# Working on a minibinder for CesT

The surface our binder covers is a stretch of helix and the neighbouring strand and loops on the Tir chaperone family protein CesT, from Oxalobacteraceae. It mixes greasy side chains and exposed backbone, with arginines around the edge.

Here is the target: MSDEQLQAWLAQLPLGQVLDIDGESIYLKLHGDGAELGALLLPAPTPLQVRNALQAGFSNARLYGAGLAYQRNENKLMLMQWLPGVSAWQDAADPLEQLLDQLAGWRAAGVSQNAAPAAVGINPDERRVRMQLTGSRS

And here is our starting minibinder, 67 residues long: MTPDEYIAEFERRLDRFDREDLPEERREDLLEIAAAALRLLAQLMQNPSRQTANEIEEYIEAMEAAL

Predicted structure:
Amino acid sequence: MSDEQLQAWLAQLPLGQVLDIDGESIYLKLHGDGAELGALLLPAPTPLQVRNALQAGFSNARLYGAGLAYQRNENKLMLMQWLPGVSAWQDAADPLEQLLDQLAGWRAAGVSQNAAPAAVGINPDERRVRMQLTGSRS
Amino acid sequence: MTPDEYIAEFERRLDRFDREDLPEERREDLLEIAAAALRLLAQLMQNPSRQTANEIEEYIEAMEAAL
Repeated sequence: MSDEQLQAWLAQLPLGQVLDIDGESIYLKLHGDGAELGALLLPAPTPLQVRNALQAGFSNARLYGAGLAYQRNENKLMLMQWLPGVSAWQDAADPLEQLLDQLAGWRAAGVSQNAAPAAVGINPDERRVRMQLTGSRS
Repeated sequence: MTPDEYIAEFERRLDRFDREDLPEERREDLLEIAAAALRLLAQLMQNPSRQTANEIEEYIEAMEAAL
């Protein structure tokens, strides 16, 4: 997609409501002098899924622009990122692409794991297939 | 504290969370605290400030008190 096509598409997107972008539920909501970019990671996670997601989030905190957020009253795990100075989707193109890449990483980890009831996530064992498509990791 | 040191503090408390025999309501409270802290940590890395660091430290203390 060219930059011109991307900007035209972004210009059509509404603010403050959840949209379907590449199969992901994503929103950009204005707040003060910036915006919150958010995405639904897991609807209705179990407490174990939340605990394991938080462990992965803390372990990888330096790698992601969007942070994991748990909405307890709606029982949802979200990815959320504060974007200072952003007032429209056109300003959020790069963070949006990074968020979609991050979501793809989380989805690949979930797809590769057929977790025992105890744990999913970042450690090796039966879960070594998740983010190891190249056969390396540290 | 550095971001790596904050990460280590929260990871230690998640390890204790796994080992403690806590009431279900307390477990849910702890997960909510940890999630709020993780959001603040992401914010700190994007936009360092003493205020955000102080808030993260308050969440470490809250998690410790609930454990």

The binder meets this surface with its first two helices. Its I7, F10, L14, L38 and L41 gather around target F58, while its acidic residues pair with target R51, R62 and R72.

Every structure and every shift in binding you will hear about is a computed prediction, unconfirmed by measurement. In each round, a script makes one or more replacements in the best design so far, which we call the template.

## E11R

With E11R, the binder is predicted to hold the target more tightly. On helix 1, the glutamate hydrogen-bonds to target Q55 and S59. Arginine keeps those partners, adds a backbone hydrogen bond with Q55, and lays its long side chain against Q55 and F58. Binder D15 also bonds to Q55. The extra contact may help, as may shedding a negative charge. R11 joins the template.

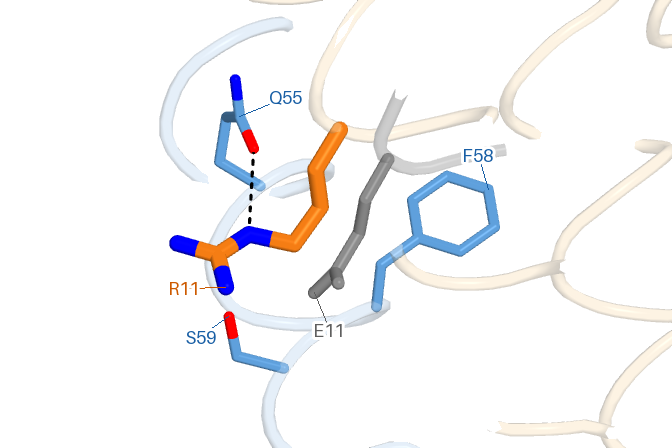
E11R beside target Q55, F58 and S59, with the old side chain gray, the new one orange and target residues blue. Here and below, any dashes link polar atoms that lie close in one sampled model; the description keeps to bonds found in a majority of the models.

## A34R

In the A34R variant, predicted recognition of the target is far poorer than in the template. This helix 2 alanine only grazes target L54 and F58. With arginine, the binder cannot be placed reliably, so we have no new contacts to read. Presumably a long, charged side chain finds no room beside those hydrophobic residues. We keep A34.

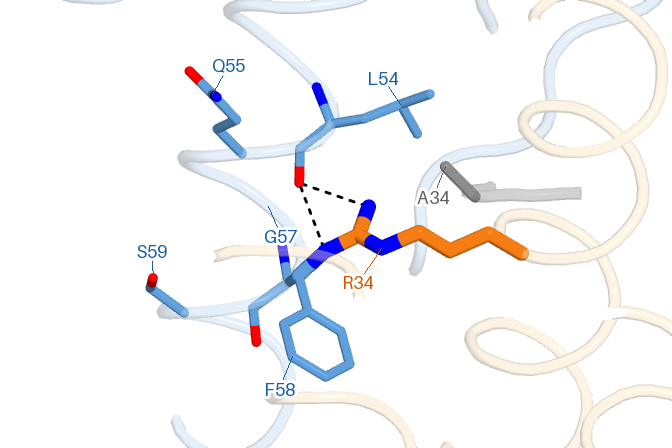
A34R with target L54, Q55, G57, F58 and S59.

## L31F

Introduced into this binder, L31F is a predicted setback for binding. The leucine, on helix 2, nestles among target P47, V50, R51, L54 and Y70. Phenylalanine touches the same residues, and the binder even gains contacts elsewhere, so the contacts alone do not explain the loss. Perhaps a rigid ring fits this hollow awkwardly. Leucine stays.

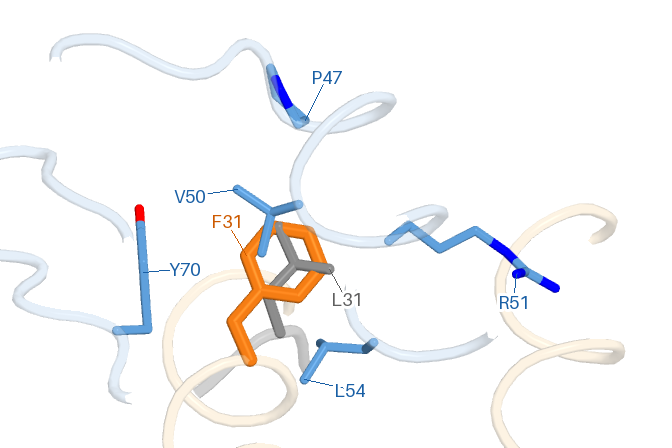
L31F among target P47, V50, R51, L54 and Y70.

## L31I

The computed outcome of L31I is a large loss of binding. Where leucine sits in that same hollow, isoleucine leaves us without a trustworthy model of the complex. These side chains are isomers, but isoleucine branches right next to the backbone. I infer that shape matters here, beyond being hydrophobic. The template is unchanged.

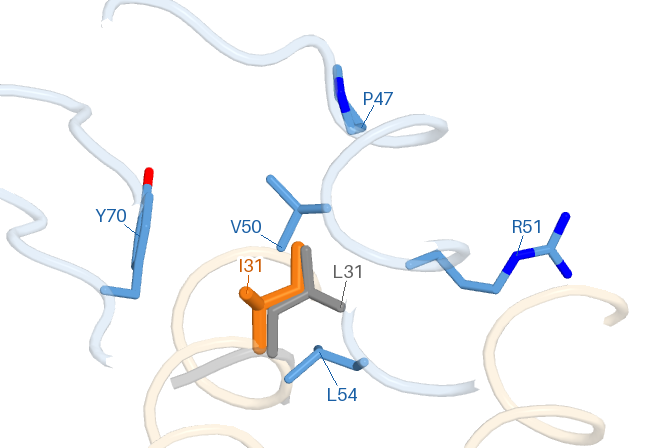
L31I with target P47, V50, R51, L54 and Y70.

## L38H

Predicted affinity after L38H stands far above that of the template. The leucine, on helix 2, rests against target G57, F58 and L68. Histidine preserves those contacts, reaches G67, and hydrogen-bonds to the backbone of G57 and L68. Binder E28 and E32 also meet target Y70, although binder L31 loses L54.

Notice what histidine offers: a flat ring for packing, with nitrogens that can satisfy backbone groups a leucine cannot. That combination probably explains the gain, and we carry H38 forward.

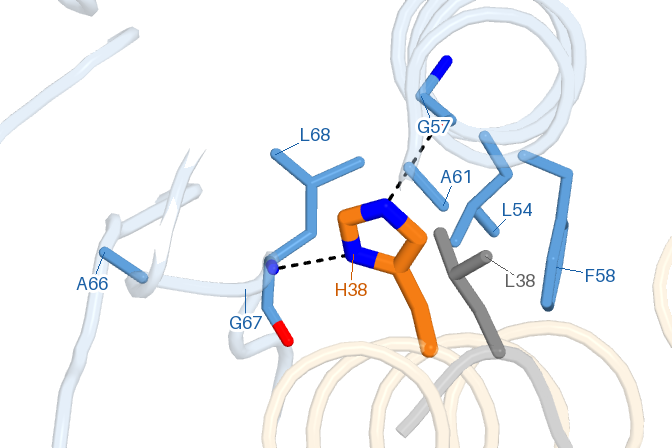
L38H with target L54, G57, F58, A61, G67 and L68.

## L14I/D29I/A34R

Now we take L14I/D29I/A34R, and modelled binding worsens sharply. In the template, L14 on helix 1 touches target L54, Q55 and F58. On helix 2, D29 forms a salt bridge with target R72, and A34 touches L54. The variant has no dependable bound arrangement. Isoleucine cannot make that salt bridge, but A34R has already produced such a result alone, so we cannot judge the other replacements. None is kept.

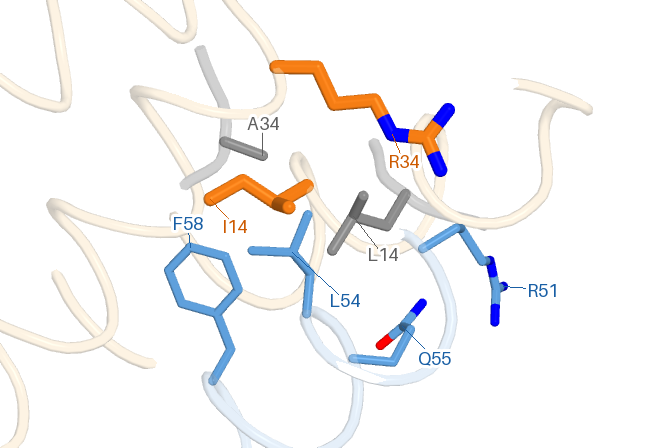
L14I and A34R, laid onto the template's pose, with target R51, L54, Q55 and F58.

## A34I

With A34I, the binder is expected to hold the target much more loosely. Alanine touches target L54, and isoleucine reaches both L54 and F58. Over on helix 1, however, binder R11 loses its hydrogen bonds and packing with target Q55. My reading is that extra bulk at position 34 shifts the binder on the surface. Both charged and hydrophobic enlargements fare badly, so alanine stays.

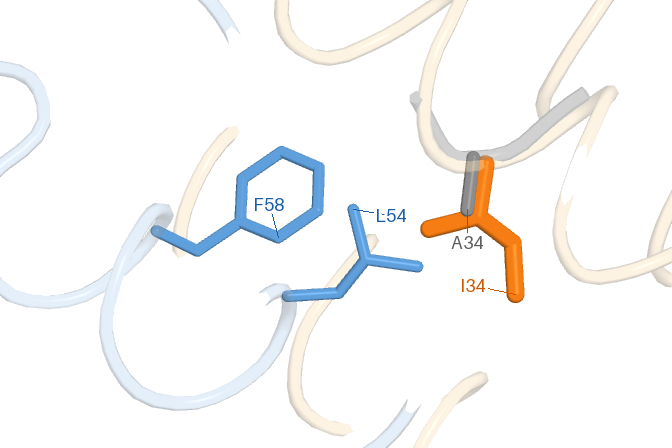
A34I against target L54 and F58.

## F10Y/H38Q/A42N

In the F10Y/H38Q/A42N variant, computed recognition falls far below the template's. Binder Y10 touches target F58, just as phenylalanine does. Residue 42 on helix 2 goes from skimming the target's Y64–A66 loop to touching A61. Glutamine at 38 stays against G57 and F58, but trades histidine's backbone bonds to G57 and L68 for a bond to the backbone of L54. Binder R11 also loses its bond to S59. I suspect the missing histidine, though this round cannot isolate it. We keep none of these.

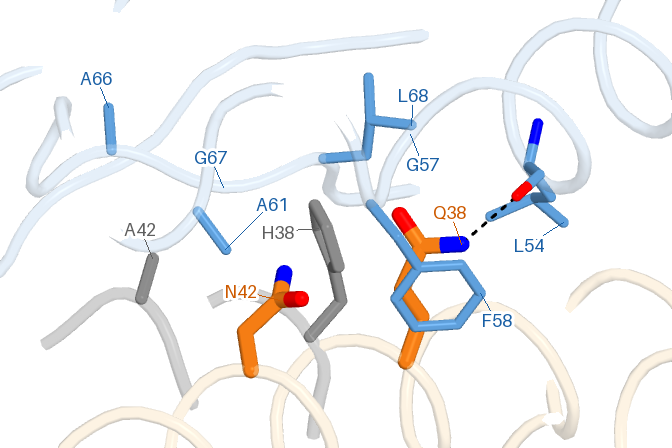
H38Q and A42N with target L54, G57, F58, A61, G67 and L68.

## F17M/L31M/A42I

Introduced together, F17M/L31M/A42I make a predicted improvement in binding. On helix 1, M17 lies against target R51, as phenylalanine does. M31 keeps leucine's partners and recovers L54. I42 makes contact with target G65, which alanine only skims, and binder Q46 bonds to the G65 backbone. Meanwhile, binder R11 gives up some contact with Q55.

Flexible, unbranched methionine may suit position 31 in a way phenylalanine and isoleucine do not, but the credit belongs to the group. All three enter the template.

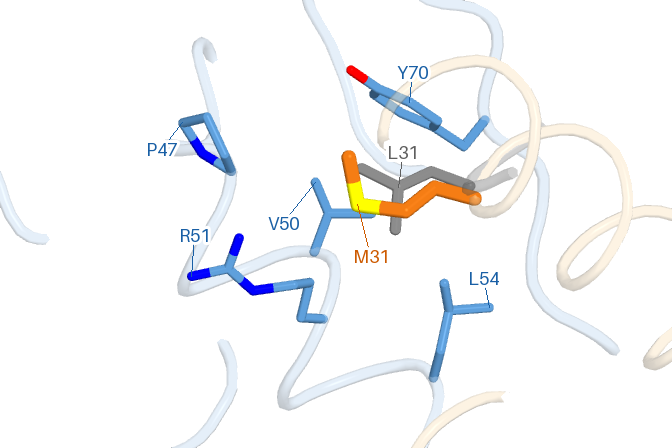
L31M among target P47, V50, R51, L54 and Y70.

## E25G/A35R/H38A

The predicted outcome of E25G/A35R/H38A is a large loss of binding. All three sit on helix 2, where E25 brushes target R72, A35 touches A69, and H38 bonds to the target backbone. No credible complex emerges for the variant. Glycine could loosen the helix, arginine could crowd A69, and alanine lacks histidine's hydrogen-bonding ring. We cannot separate these possibilities, and we stay with the template.

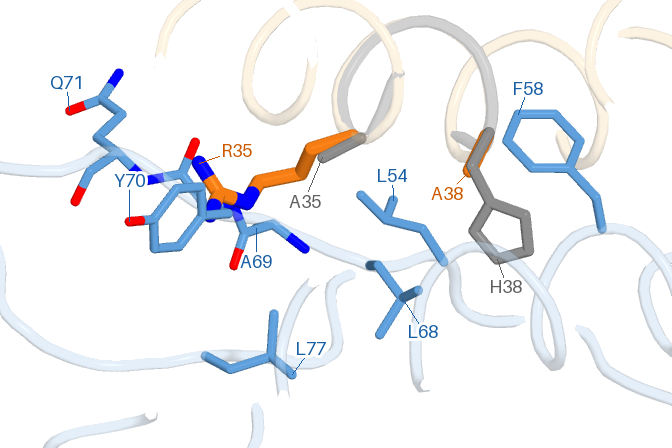
H38A and A35R, laid onto the template's pose, with target L54, F58, L68, A69 and Y70.

## E28F

Modelled affinity after E28F stands about level with that of the template. The glutamate, on helix 2, hydrogen-bonds to target Y70 and lies against Y70 and R72. Phenylalanine gives up the bond, keeps both neighbours and adds P47. Extra packing plausibly offsets the lost polar contact. With no clear gain, we retain E28.

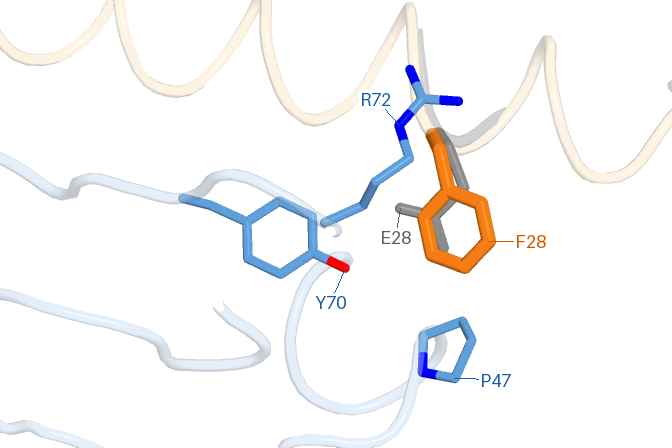
E28F beside target P47, Y70 and R72.

## L41K

We turn to L41K, where predicted binding worsens greatly. This helix 2 leucine leans on target F58, and with lysine the binder's position becomes uncertain. The likely cost is putting a charge into the hydrophobic cluster around that ring, away from water. L41 remains.

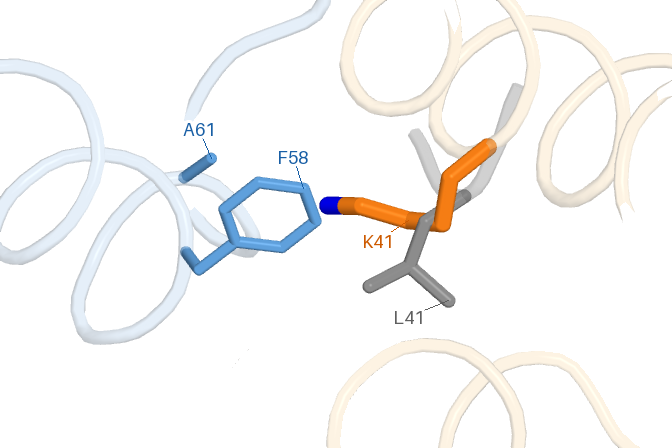
L41K near target F58 and A61.

## L14Y

With L14Y, the binder is computed to hold the target far more loosely. Leucine touches target L54, Q55 and F58. Tyrosine keeps L54 and Q55 and hydrogen-bonds to the backbone of R51, but leaves F58. Binder R11 also loses F58 and its bond to Q55. The large ring seems to disrupt helix 1's fit by more than its new hydrogen bond repays. We keep leucine.

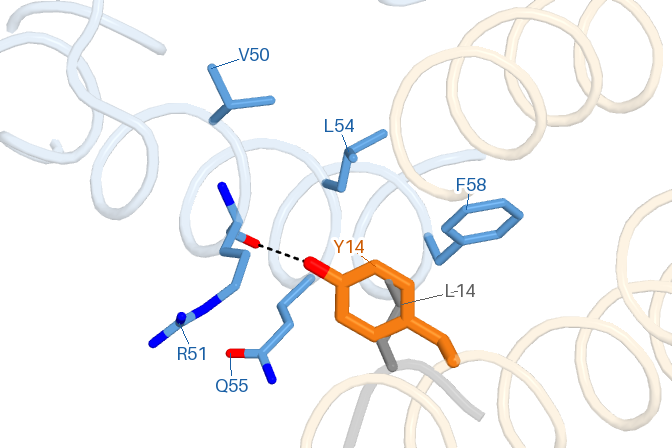
L14Y with target V50, R51, L54, Q55 and F58.

## R11Q

In the R11Q variant, predicted recognition is roughly equal to the template's. Arginine bonds to target Q55 and S59 and rests against F58 and S59, while glutamine retains only the S59 bond. Binder D15 switches from Q55 to a salt bridge with target R51, which may compensate. So a positive charge looks dispensable here, and the earlier gain may owe something to removing glutamate. R11 stays.

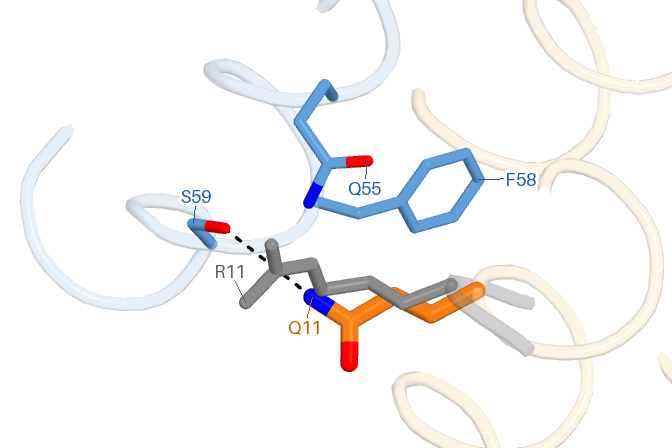
R11Q beside target Q55, F58 and S59.

## R27E

Introduced into this binder, R27E is predicted to be essentially neutral for binding. The arginine on helix 2 sits near target R51, positive against positive, and glutamate turns that into a salt bridge. However, binder M31 loses contact with P47 and R51. The two effects may cancel, or a salt bridge may simply be worth little at this edge. We retain R27.

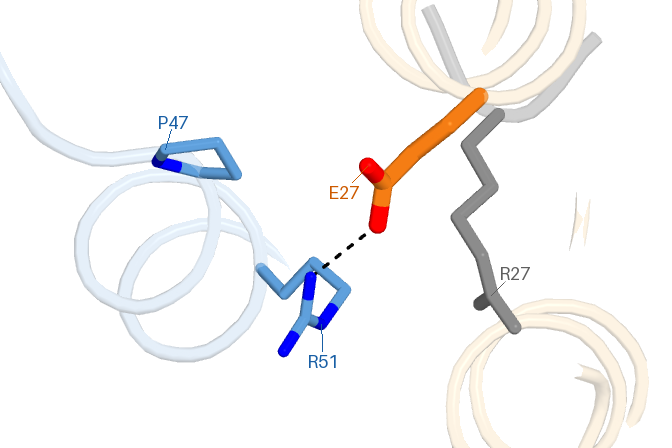
R27E near target P47 and R51.

## L14V

The computed outcome of L14V is no real change in binding. Valine keeps leucine's contacts with target L54, Q55 and F58, and adds R51. Around it, binder R11 gains contact with Q55, while binder E28 loses its bond to Y70. Unlike tyrosine, a smaller aliphatic residue apparently preserves the fit against F58. The template keeps L14.

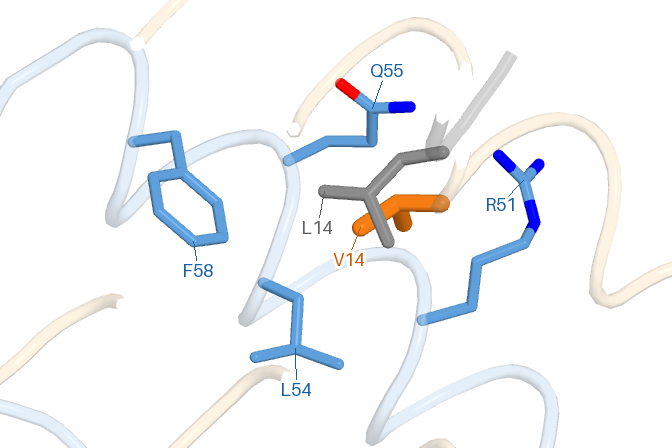
L14V with target R51, L54, Q55 and F58.

## E11R/F17M/L31M/L38H/A42I together

Our best design is the template from round nine, with these five replacements. It is predicted to bind far better than the start, and its interface is modelled with confidence.

Here is its sequence: MTPDEYIAEFRRRLDRMDREDLPEERREDLMEIAAAAHRLLIQLMQNPSRQTANEIEEYIEAMEAAL

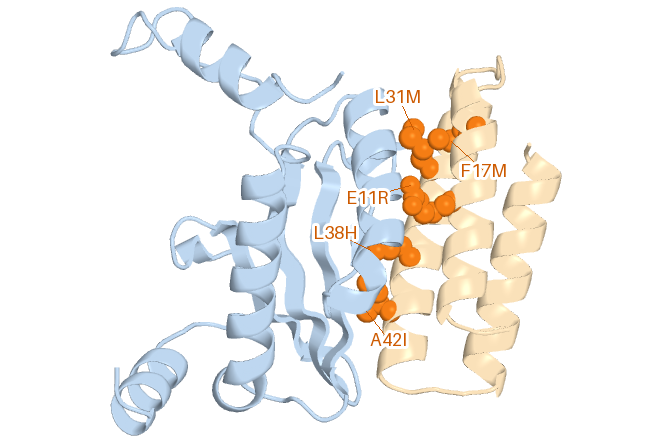
The final complex, with the target pale blue, the binder pale orange and the side chains that differ from the start as orange spheres.

So what does this target want? The predictions favor a hydrophobic collar around target F58, made of binder I7, F10, L14 and L41, with leucine or valine at 14. Beside it, they favor histidine at binder position 38, the largest predicted gain, which packs while bonding to the backbone of target G57 and L68.

At binder position 34, they favor staying as small as alanine. At 31, leucine or methionine suits the hollow by target V50 and L54, though methionine's support comes only in company with M17 and I42. At 11, arginine or glutamine can bond to target S59. Around the edge, binder D4, D18, D29 and E32 pair with target arginines, although their individual worth is not established, and positions 27 and 28 tolerate the replacements tried.

What the predictions tell us to avoid is bulk at 34, tyrosine at 14, phenylalanine or isoleucine at 31, and lysine at 41. On this surface, they favor a side chain that fits without disturbing its neighbours over one that merely adds contacts.